The target is an ester cyclase from a Deltaproteobacteria bacterium.

Target sequence: MPADNKALVRRSIEFVNEHKRLPLELYAATYVYHLPSSSNVLDLARVIEIDAMFHAAFPDLHFTLEDIVAEGDKVAYRYTVRGTHMGDFMGLAATGKQILVTGTLTTRIADGKFQEDWENIDMLGLMQQLGVIPQLAQVAS

Starting nanobody, numbered sequentially along the chain: EVQLVESGGGLVQAGESLRLSCAASGSIDNAFEVGWYRQPPGKQREGVAAIFVGSIISYAESVKGRFAISKANAKNTVYLQMNSLRPEDTAVYYCKVIIDFRVYWGQGTQVTVSS

Modelled complex:
């Protein structure tokens, strides 16, 4: 079953890269998404909205699976995401800048469907690449 | 749902100061962004100052050294101290908050700086 769960994750990533939307048939009706550093959770409808916002802002958004492990009913993976900022993104008008950021996601799978996700994406790095936040590790000149 | 109400705008002369406030109807402790944007007459809305998660502060180049953004989490309030005001600072000023990937805007407050 861990090998089947990894395959489900790979299928989902391939689908998103191809269709620029979530493969909704792979999600449980009771799916929840855990926000980083918060006890707040989002339902599937909110996650669909967020996904649509990202793909509208970055029409060429592309996820590369870098590493994947599974144990029990959970799969954990790390990814790199690339895109070009060509639409509104959380109130920031298109900049034309390219992004490259990393993320991690742990998903719980049951009955062949995604049940719960815990994701961390480098949003600070993303906003720095879009020019909203100065890069702290470099001397500005 | 979070509601934002700006206050503190008005008519001032060049060189004077003004302090804007933005009261949020809910917690801003975990906001990804709290910030101030402005729309000058006949122009698009532009960023002025923002506080991002991790206490990272960003300013538009045109206001650095003159404006200061702050927040009081206990009061769910964001402030913009505007010093050495210039006629080109004339705009409607909007409060912005990003919480849980949603953007919330206030209705705006007019700042008019006469020469």
């Amino acid at each position: 079953m861990p090998a089947d769960n990894k395959a489900l994750v790979r299928r989902s990533i391939e689908f998103v890269n191809e269709h620029k939307r979530l493969p909704l048939e792979l999600y449980a009706a009771t799916y929840v998404y855990h926000l980083p550093s918060s006890s707040n959770v989002l339902d599937l409808a909110r996650v669909i909205e967020i996904d649509a916002m990202f793909h509208a802002a970055f029409p060429d958004l592309h996820f590369t699976l870098e590493d994947i492990v599974a144990e029990g009913d959970k799969v954990a993976y790390r990814y790199t995401v690339r895109g070009t900022h060509m639409g509104d993104f959380m109130g920031l008008a298109a900049t034309g800048k390219q992004i490259l950021v990393t993320g991690t996601l742990t998903t719980r799978i049951a009955d062949g469907k995604f049940q719960e996700d815990w994701e961390n994406i480098d949003m600070l790095g993303l906003m720095q690449q879009l020019g909203v936040i100065p890069q702290l590790a470099q001397v500005a000149s | 749902e979070v509601q934002l109400v700006e206050s503190g705008g008005g008519l001032v002369q060049a060189g004077e100061s003004l302090r804007l406030s933005c009261a949020a109807s809910g917690s801003i402790d975990n906001a990804f962004e709290v910030g101030w944007y402005r729309q000058p007459p006949g122009k698009q809305r532009e960023g002025v100052a923002a506080i991002f998660v991790g206490s990272i502060i960003s300013y538009a180049e045109s206001v650095k050294g003159r404006f200061a953004i702050s927040k009081a989490n206990a009061k769910n309030t964001v402030y913009l101290q505007m010093n050495s005001l210039r006629p080109e600072d004339t705009a409607v000023y909007y409060c912005k908050v990003i919480i849980d990937f949603r953007v919330y805007w206030g209705q705006g407050t007019q700042v008019t700086v006469s020469s």

Every structure and binding effect described here is predicted by computation, not measured.

The first candidate is D100G/F101L, in CDR3. D100 rests against target L35 and makes a backbone hydrogen bond to R46, while F101 sits among the target's L35, I50, M53, F54 and M123. The variant is predicted to perform worse than the parent, here the starting design. Glycine keeps only the backbone bond, and leucine reaches just I50 and M90 of the target. Lost hydrophobic contact is a plausible cause, though either mutation could be responsible.

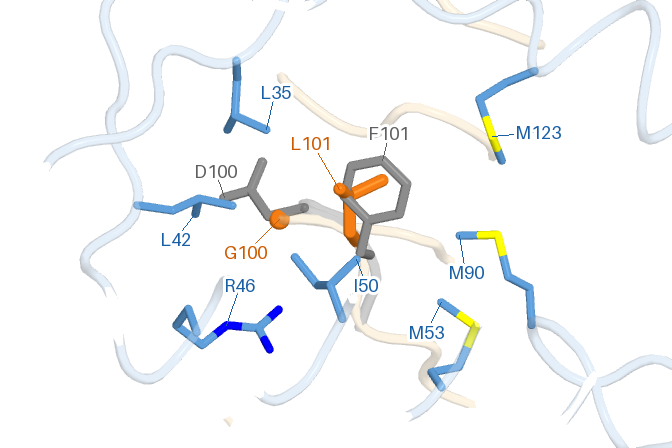
D100G/F101L near target L35, R46, I50 and M90, with old side chains gray, new ones orange and target residues blue. In every panel, a dashed line is a polar contact in that particular model; the description keeps to bonds found in a majority of the models.

F32W enlarges a CDR1 ring that lies against target M123 and M127. The model suggests that it hinders recognition. Tryptophan meets the same two methionines, so the contacts do not explain the loss.

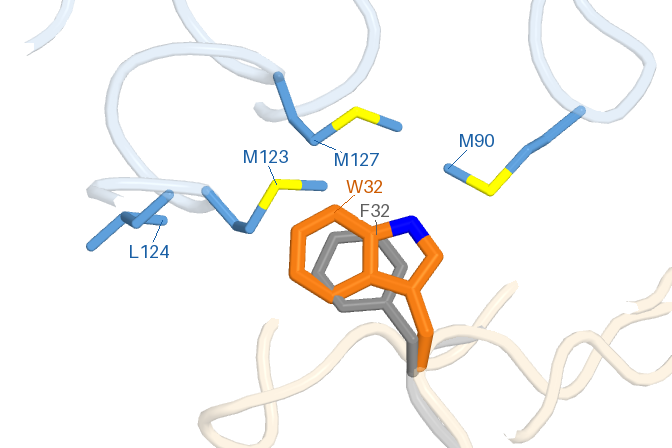
F32W beside target M123 and M127.

In S58F/K96R, the CDR2 serine only grazes target V132 and P134, while the CDR3 lysine donates a hydrogen bond to the backbone of target M90. Together the mutations impair predicted binding. Neither new side chain keeps a consistent contact, the nanobody shifts, and its F52 leaves target V132. Arginine preserves the charge, but perhaps not the hydrogen-bond geometry.

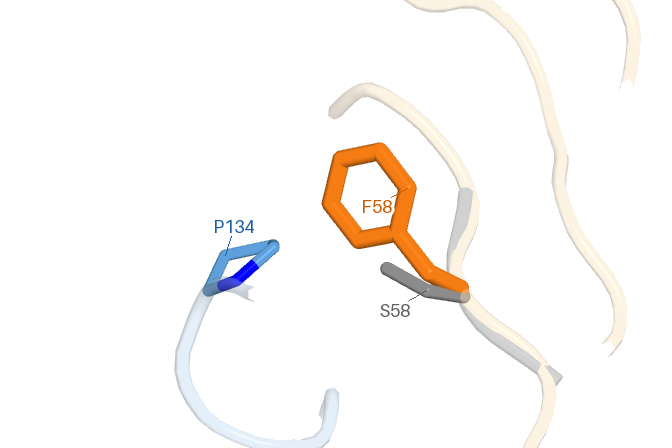
S58F near target P134, with the old binder superimposed on the new pose.

D100W replaces the aspartate beside target L35 and R46. The computed result is a loss relative to the parent. Tryptophan retains both contacts and adds target P36, so touching more is not enough. This site may prefer a small polar group, or a negative charge near R46.

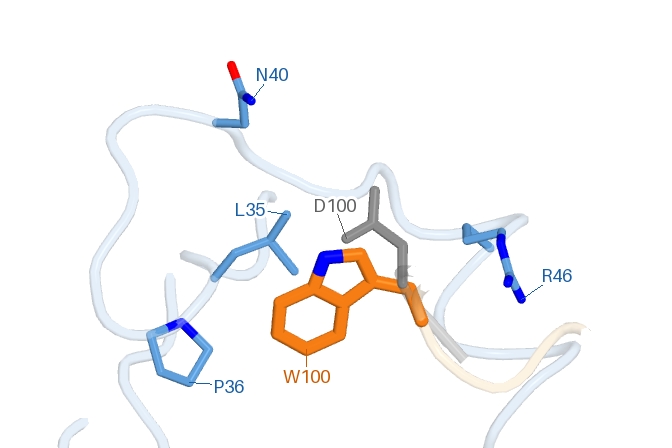
D100W with target L35, P36, N40 and R46.

K96M changes the lysine bonded to the target's M90 backbone. It greatly weakens the predicted association. Methionine finds no lasting partner, the nanobody moves, and its F101 loses target M123. Methionine is similar in shape but lacks the amino group, so that hydrogen bond probably helps set the binder's orientation.

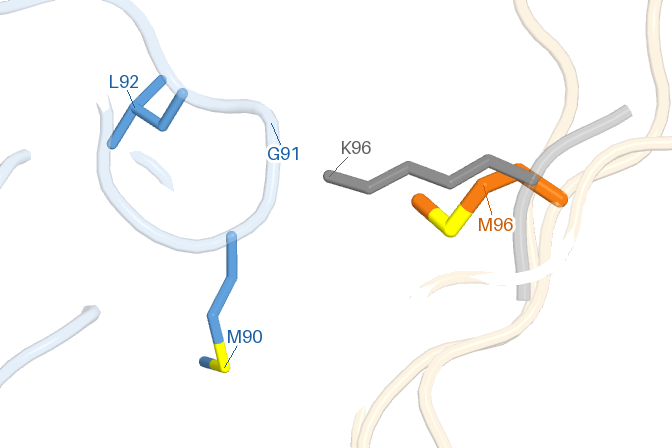
K96M beside target M90, G91 and L92.

F52P alters the CDR2 ring resting on target V132 and I133. This candidate is predicted to perform far worse than the parent, and cannot be placed reliably on the target. Proline removes the aromatic surface and constrains the backbone, and either could unsettle the loop.

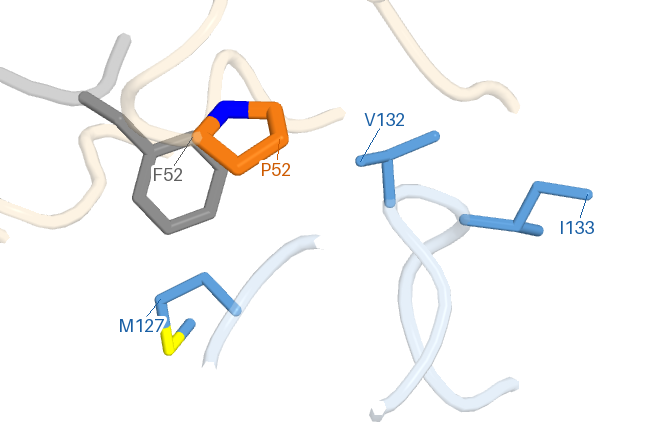
F52P with target M127, V132 and I133.

F52W/I98N changes that same ring, along with a CDR3 isoleucine touching target M90. The model suggests that the pair enhances recognition, and it becomes the parent. W52 keeps target V132 and I133 and extends to M127. N98 only brushes target M90, but the binder's F32 and F101 now reach it. The broader indole plausibly covers this hydrophobic patch better, although its effect is not isolated.

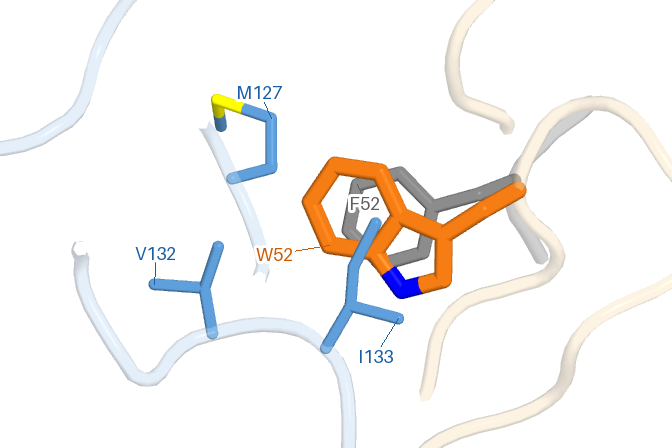
F52W against target M127, V132 and I133.

Next is F32L/I56T. F32 now contacts target M90, M123 and M127, and I56, in CDR2, contacts L124. These mutations impair predicted binding. L32 leaves the methionines and just grazes target S37, while T56 keeps L124 and adds L136. The nanobody resettles, bringing its Y37 to target V132 and its W52 to L124, but breaking a hydrogen bond from its S58 to the V132 backbone. The new contacts apparently do not repay those lost.

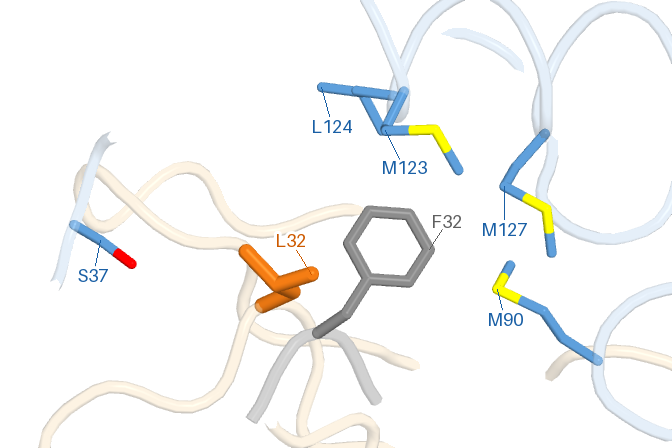
F32L with target S37, M90, M123 and M127.

S58T/F101Y changes that hydrogen-bonding serine, which also touches target P134, and the ring surrounded by target L35, I50, M53, F54, M90 and M123. The computed result is a gain, and both mutations are carried forward. T58 keeps P134 but not the hydrogen bond. Y101 keeps every partner except M90, which the binder's F32 also loses. Tyrosine evidently suits the pocket, but these contacts do not account for the improvement.

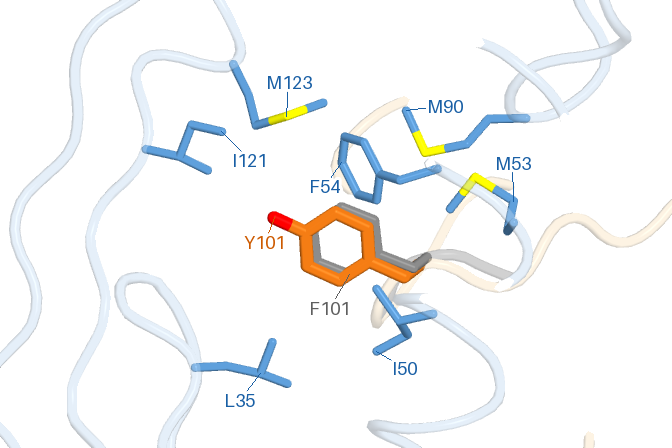
F101Y among target L35, I50, M53, F54 and M123.

D100N/Y101R alters the tyrosine in that pocket and its neighboring aspartate, which now hydrogen-bonds to target N40 besides contacting L35 and R46. The predicted association is greatly weakened, and no dependable binding mode emerges. The pair removes a negative charge near target R46 and introduces a positive one at a hydrophobic site, both probably unfavorable.

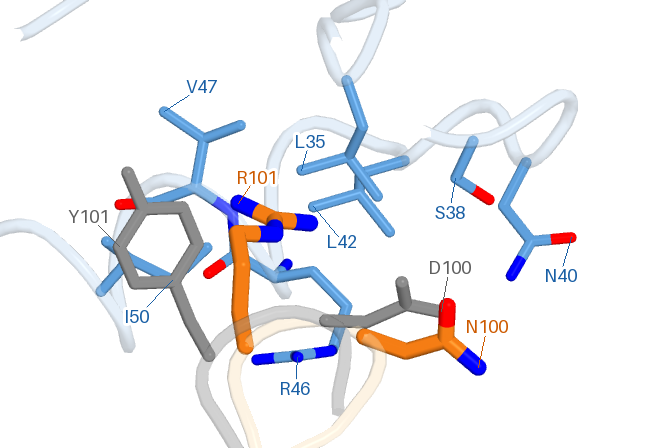
D100N/Y101R near target L35, N40, R46 and I50, with the variant superimposed on the earlier pose.

F32N/Y101I replaces two rings, one against target M123 and M127 and the other in the pocket around I50 and F54. The variant is predicted to perform far worse than the parent, and its placement is uncertain. Asparagine is a poor chemical match for methionines, and branched isoleucine probably cannot fill the space of a flat ring.

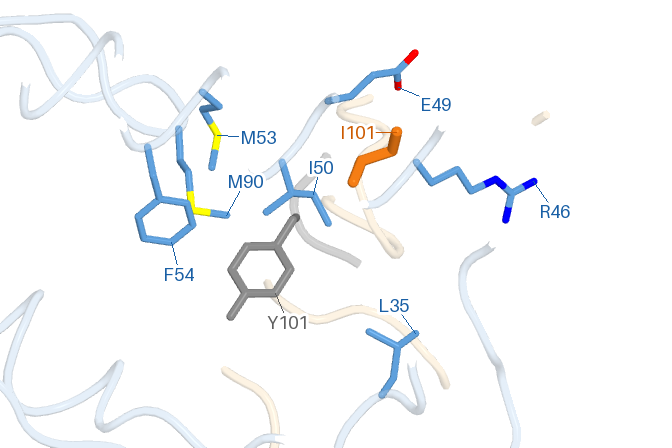
Y101I with target L35, I50, M53 and F54.

Y101G changes only the residue held by target L35, I50, M53, F54 and M123. The model suggests that it severely hinders recognition. Glycine keeps just a faint contact with target M53, although the binder's T58 picks up I133. As a single mutation, this is the clearest evidence that the tyrosine acts as an anchor.

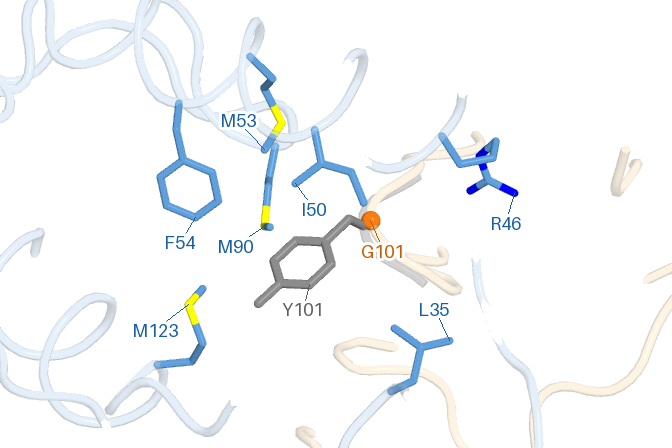
Y101G with target L35, I50, M53, F54 and M123.

D100T/Y101W again changes the aspartate bonded to target N40 and the tyrosine in the pocket. It sharply impairs predicted binding. T100 retains only the backbone bond to target R46, while W101 keeps I50, F54 and M123 and trades L35 and M53 for M90. The binder's N98 also gains target M90, and its I56 loses L124. The indole may be too large, but losing the aspartate could matter as much.

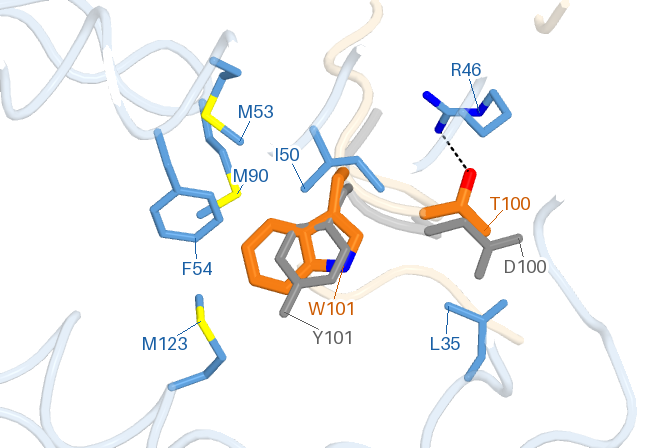
D100T/Y101W with target L35, R46, I50, F54 and M90.

W52N/D100T pairs the same aspartate mutation with a change to the indole covering target M127, V132 and I133. The computed result is a large loss, with no trustworthy arrangement of the complex. Weakening the contacts of two loops at once probably leaves too little to position the nanobody.

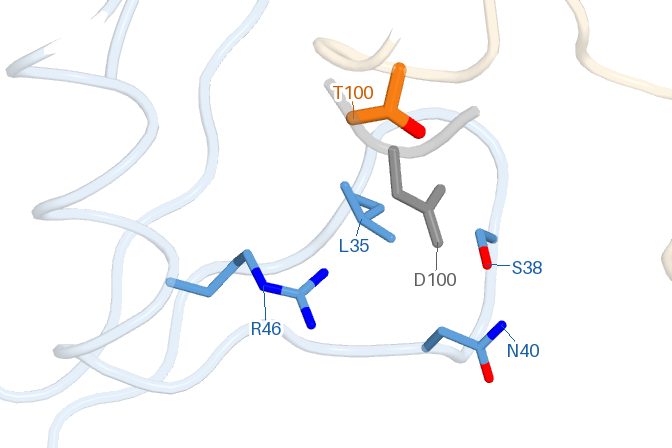
D100T near target L35, S38, N40 and R46.

N98T changes the asparagine that skims target M90. It leaves the predicted association about the same, so the parent keeps N98. Threonine sits more closely against M90, as does the binder's F32, and its I56 reaches target I133. Extra contact without a gain suggests a fairly tolerant position.

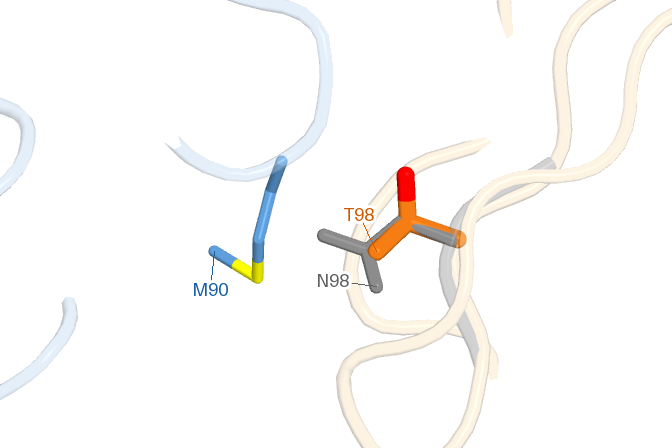
N98T beside target M90.

V53F changes a CDR2 valine that has no persistent partner on the target. The variant is predicted to perform better than the parent, and replaces it. F53 lies against target M123, L124 and I133, and the binder's T58 also gains I133, while its F32 leaves M123 and M127. The new ring appears to take over part of that hydrophobic surface and link it to the patch under W52.

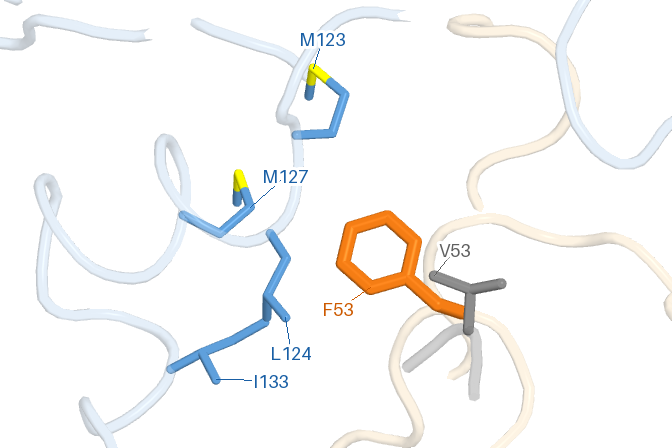
V53F with target M123, L124, M127 and I133.

In F32V/T58Y, the phenylalanine now only brushes target L35, and the threonine touches I133. The model suggests that the pair hinders recognition. V32 makes no regular contact, Y58 merely grazes target V132, and the binder's D100 loses its hydrogen bond to N40. Position 58 may be unsuited to a ring, or F32 may support the neighboring loops.

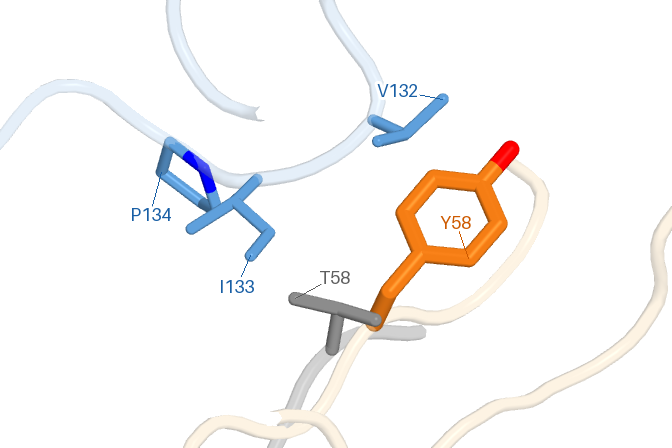
T58Y near target V132, I133 and P134.

The best design overall is F52W/V53F/S58T/I98N/F101Y, predicted to bind far better than the start, with a confidently modelled interface.

Final sequence: EVQLVESGGGLVQAGESLRLSCAASGSIDNAFEVGWYRQPPGKQREGVAAIWFGSIITYAESVKGRFAISKANAKNTVYLQMNSLRPEDTAVYYCKVNIDYRVYWGQGTQVTVSS

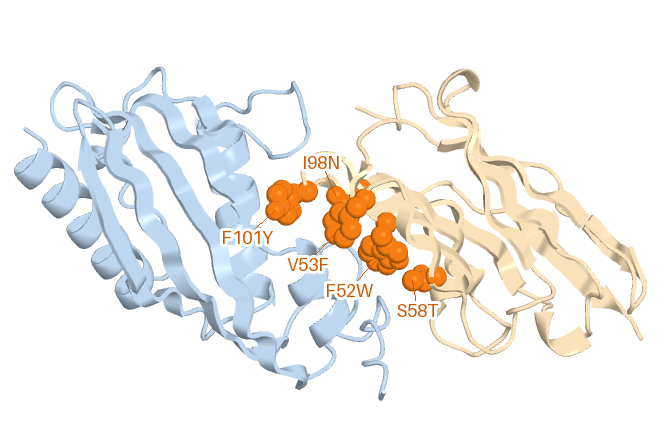
The final complex, with the target pale blue, the binder pale orange and side chains that differ from the start as orange spheres.

For this target, the predictions favor aromatic side chains on two hydrophobic surfaces. Binder position 101 needs a phenylalanine-sized ring, tyrosine in the best design, in the pocket formed by target L35, I50, M53, F54, M90 and M123. In CDR2, W52 and F53 cover target M123, L124, M127, V132 and I133, flanked by I56 and a small residue at 58.

Polar contacts appear to align these rings. The binder's K96 bonds to the backbone of target M90, its D100 to N40 and R46, and its R102 forms a salt bridge with E49, although R102 also lies near the like-charged R46 and is never varied. The binder's V103 and N98 rest against target M90, and threonine serves about equally at 98.

The predictions argue against replacing K96 or D100, shrinking the rings at 52 and 101, or removing F32, despite its slight final contact. Arginine or tryptophan at 101 and rings at 58 also fare poorly, though only in paired mutations. Added bulk is favored where it reaches more hydrophobic surface, as at 53, but not at 32 or 100.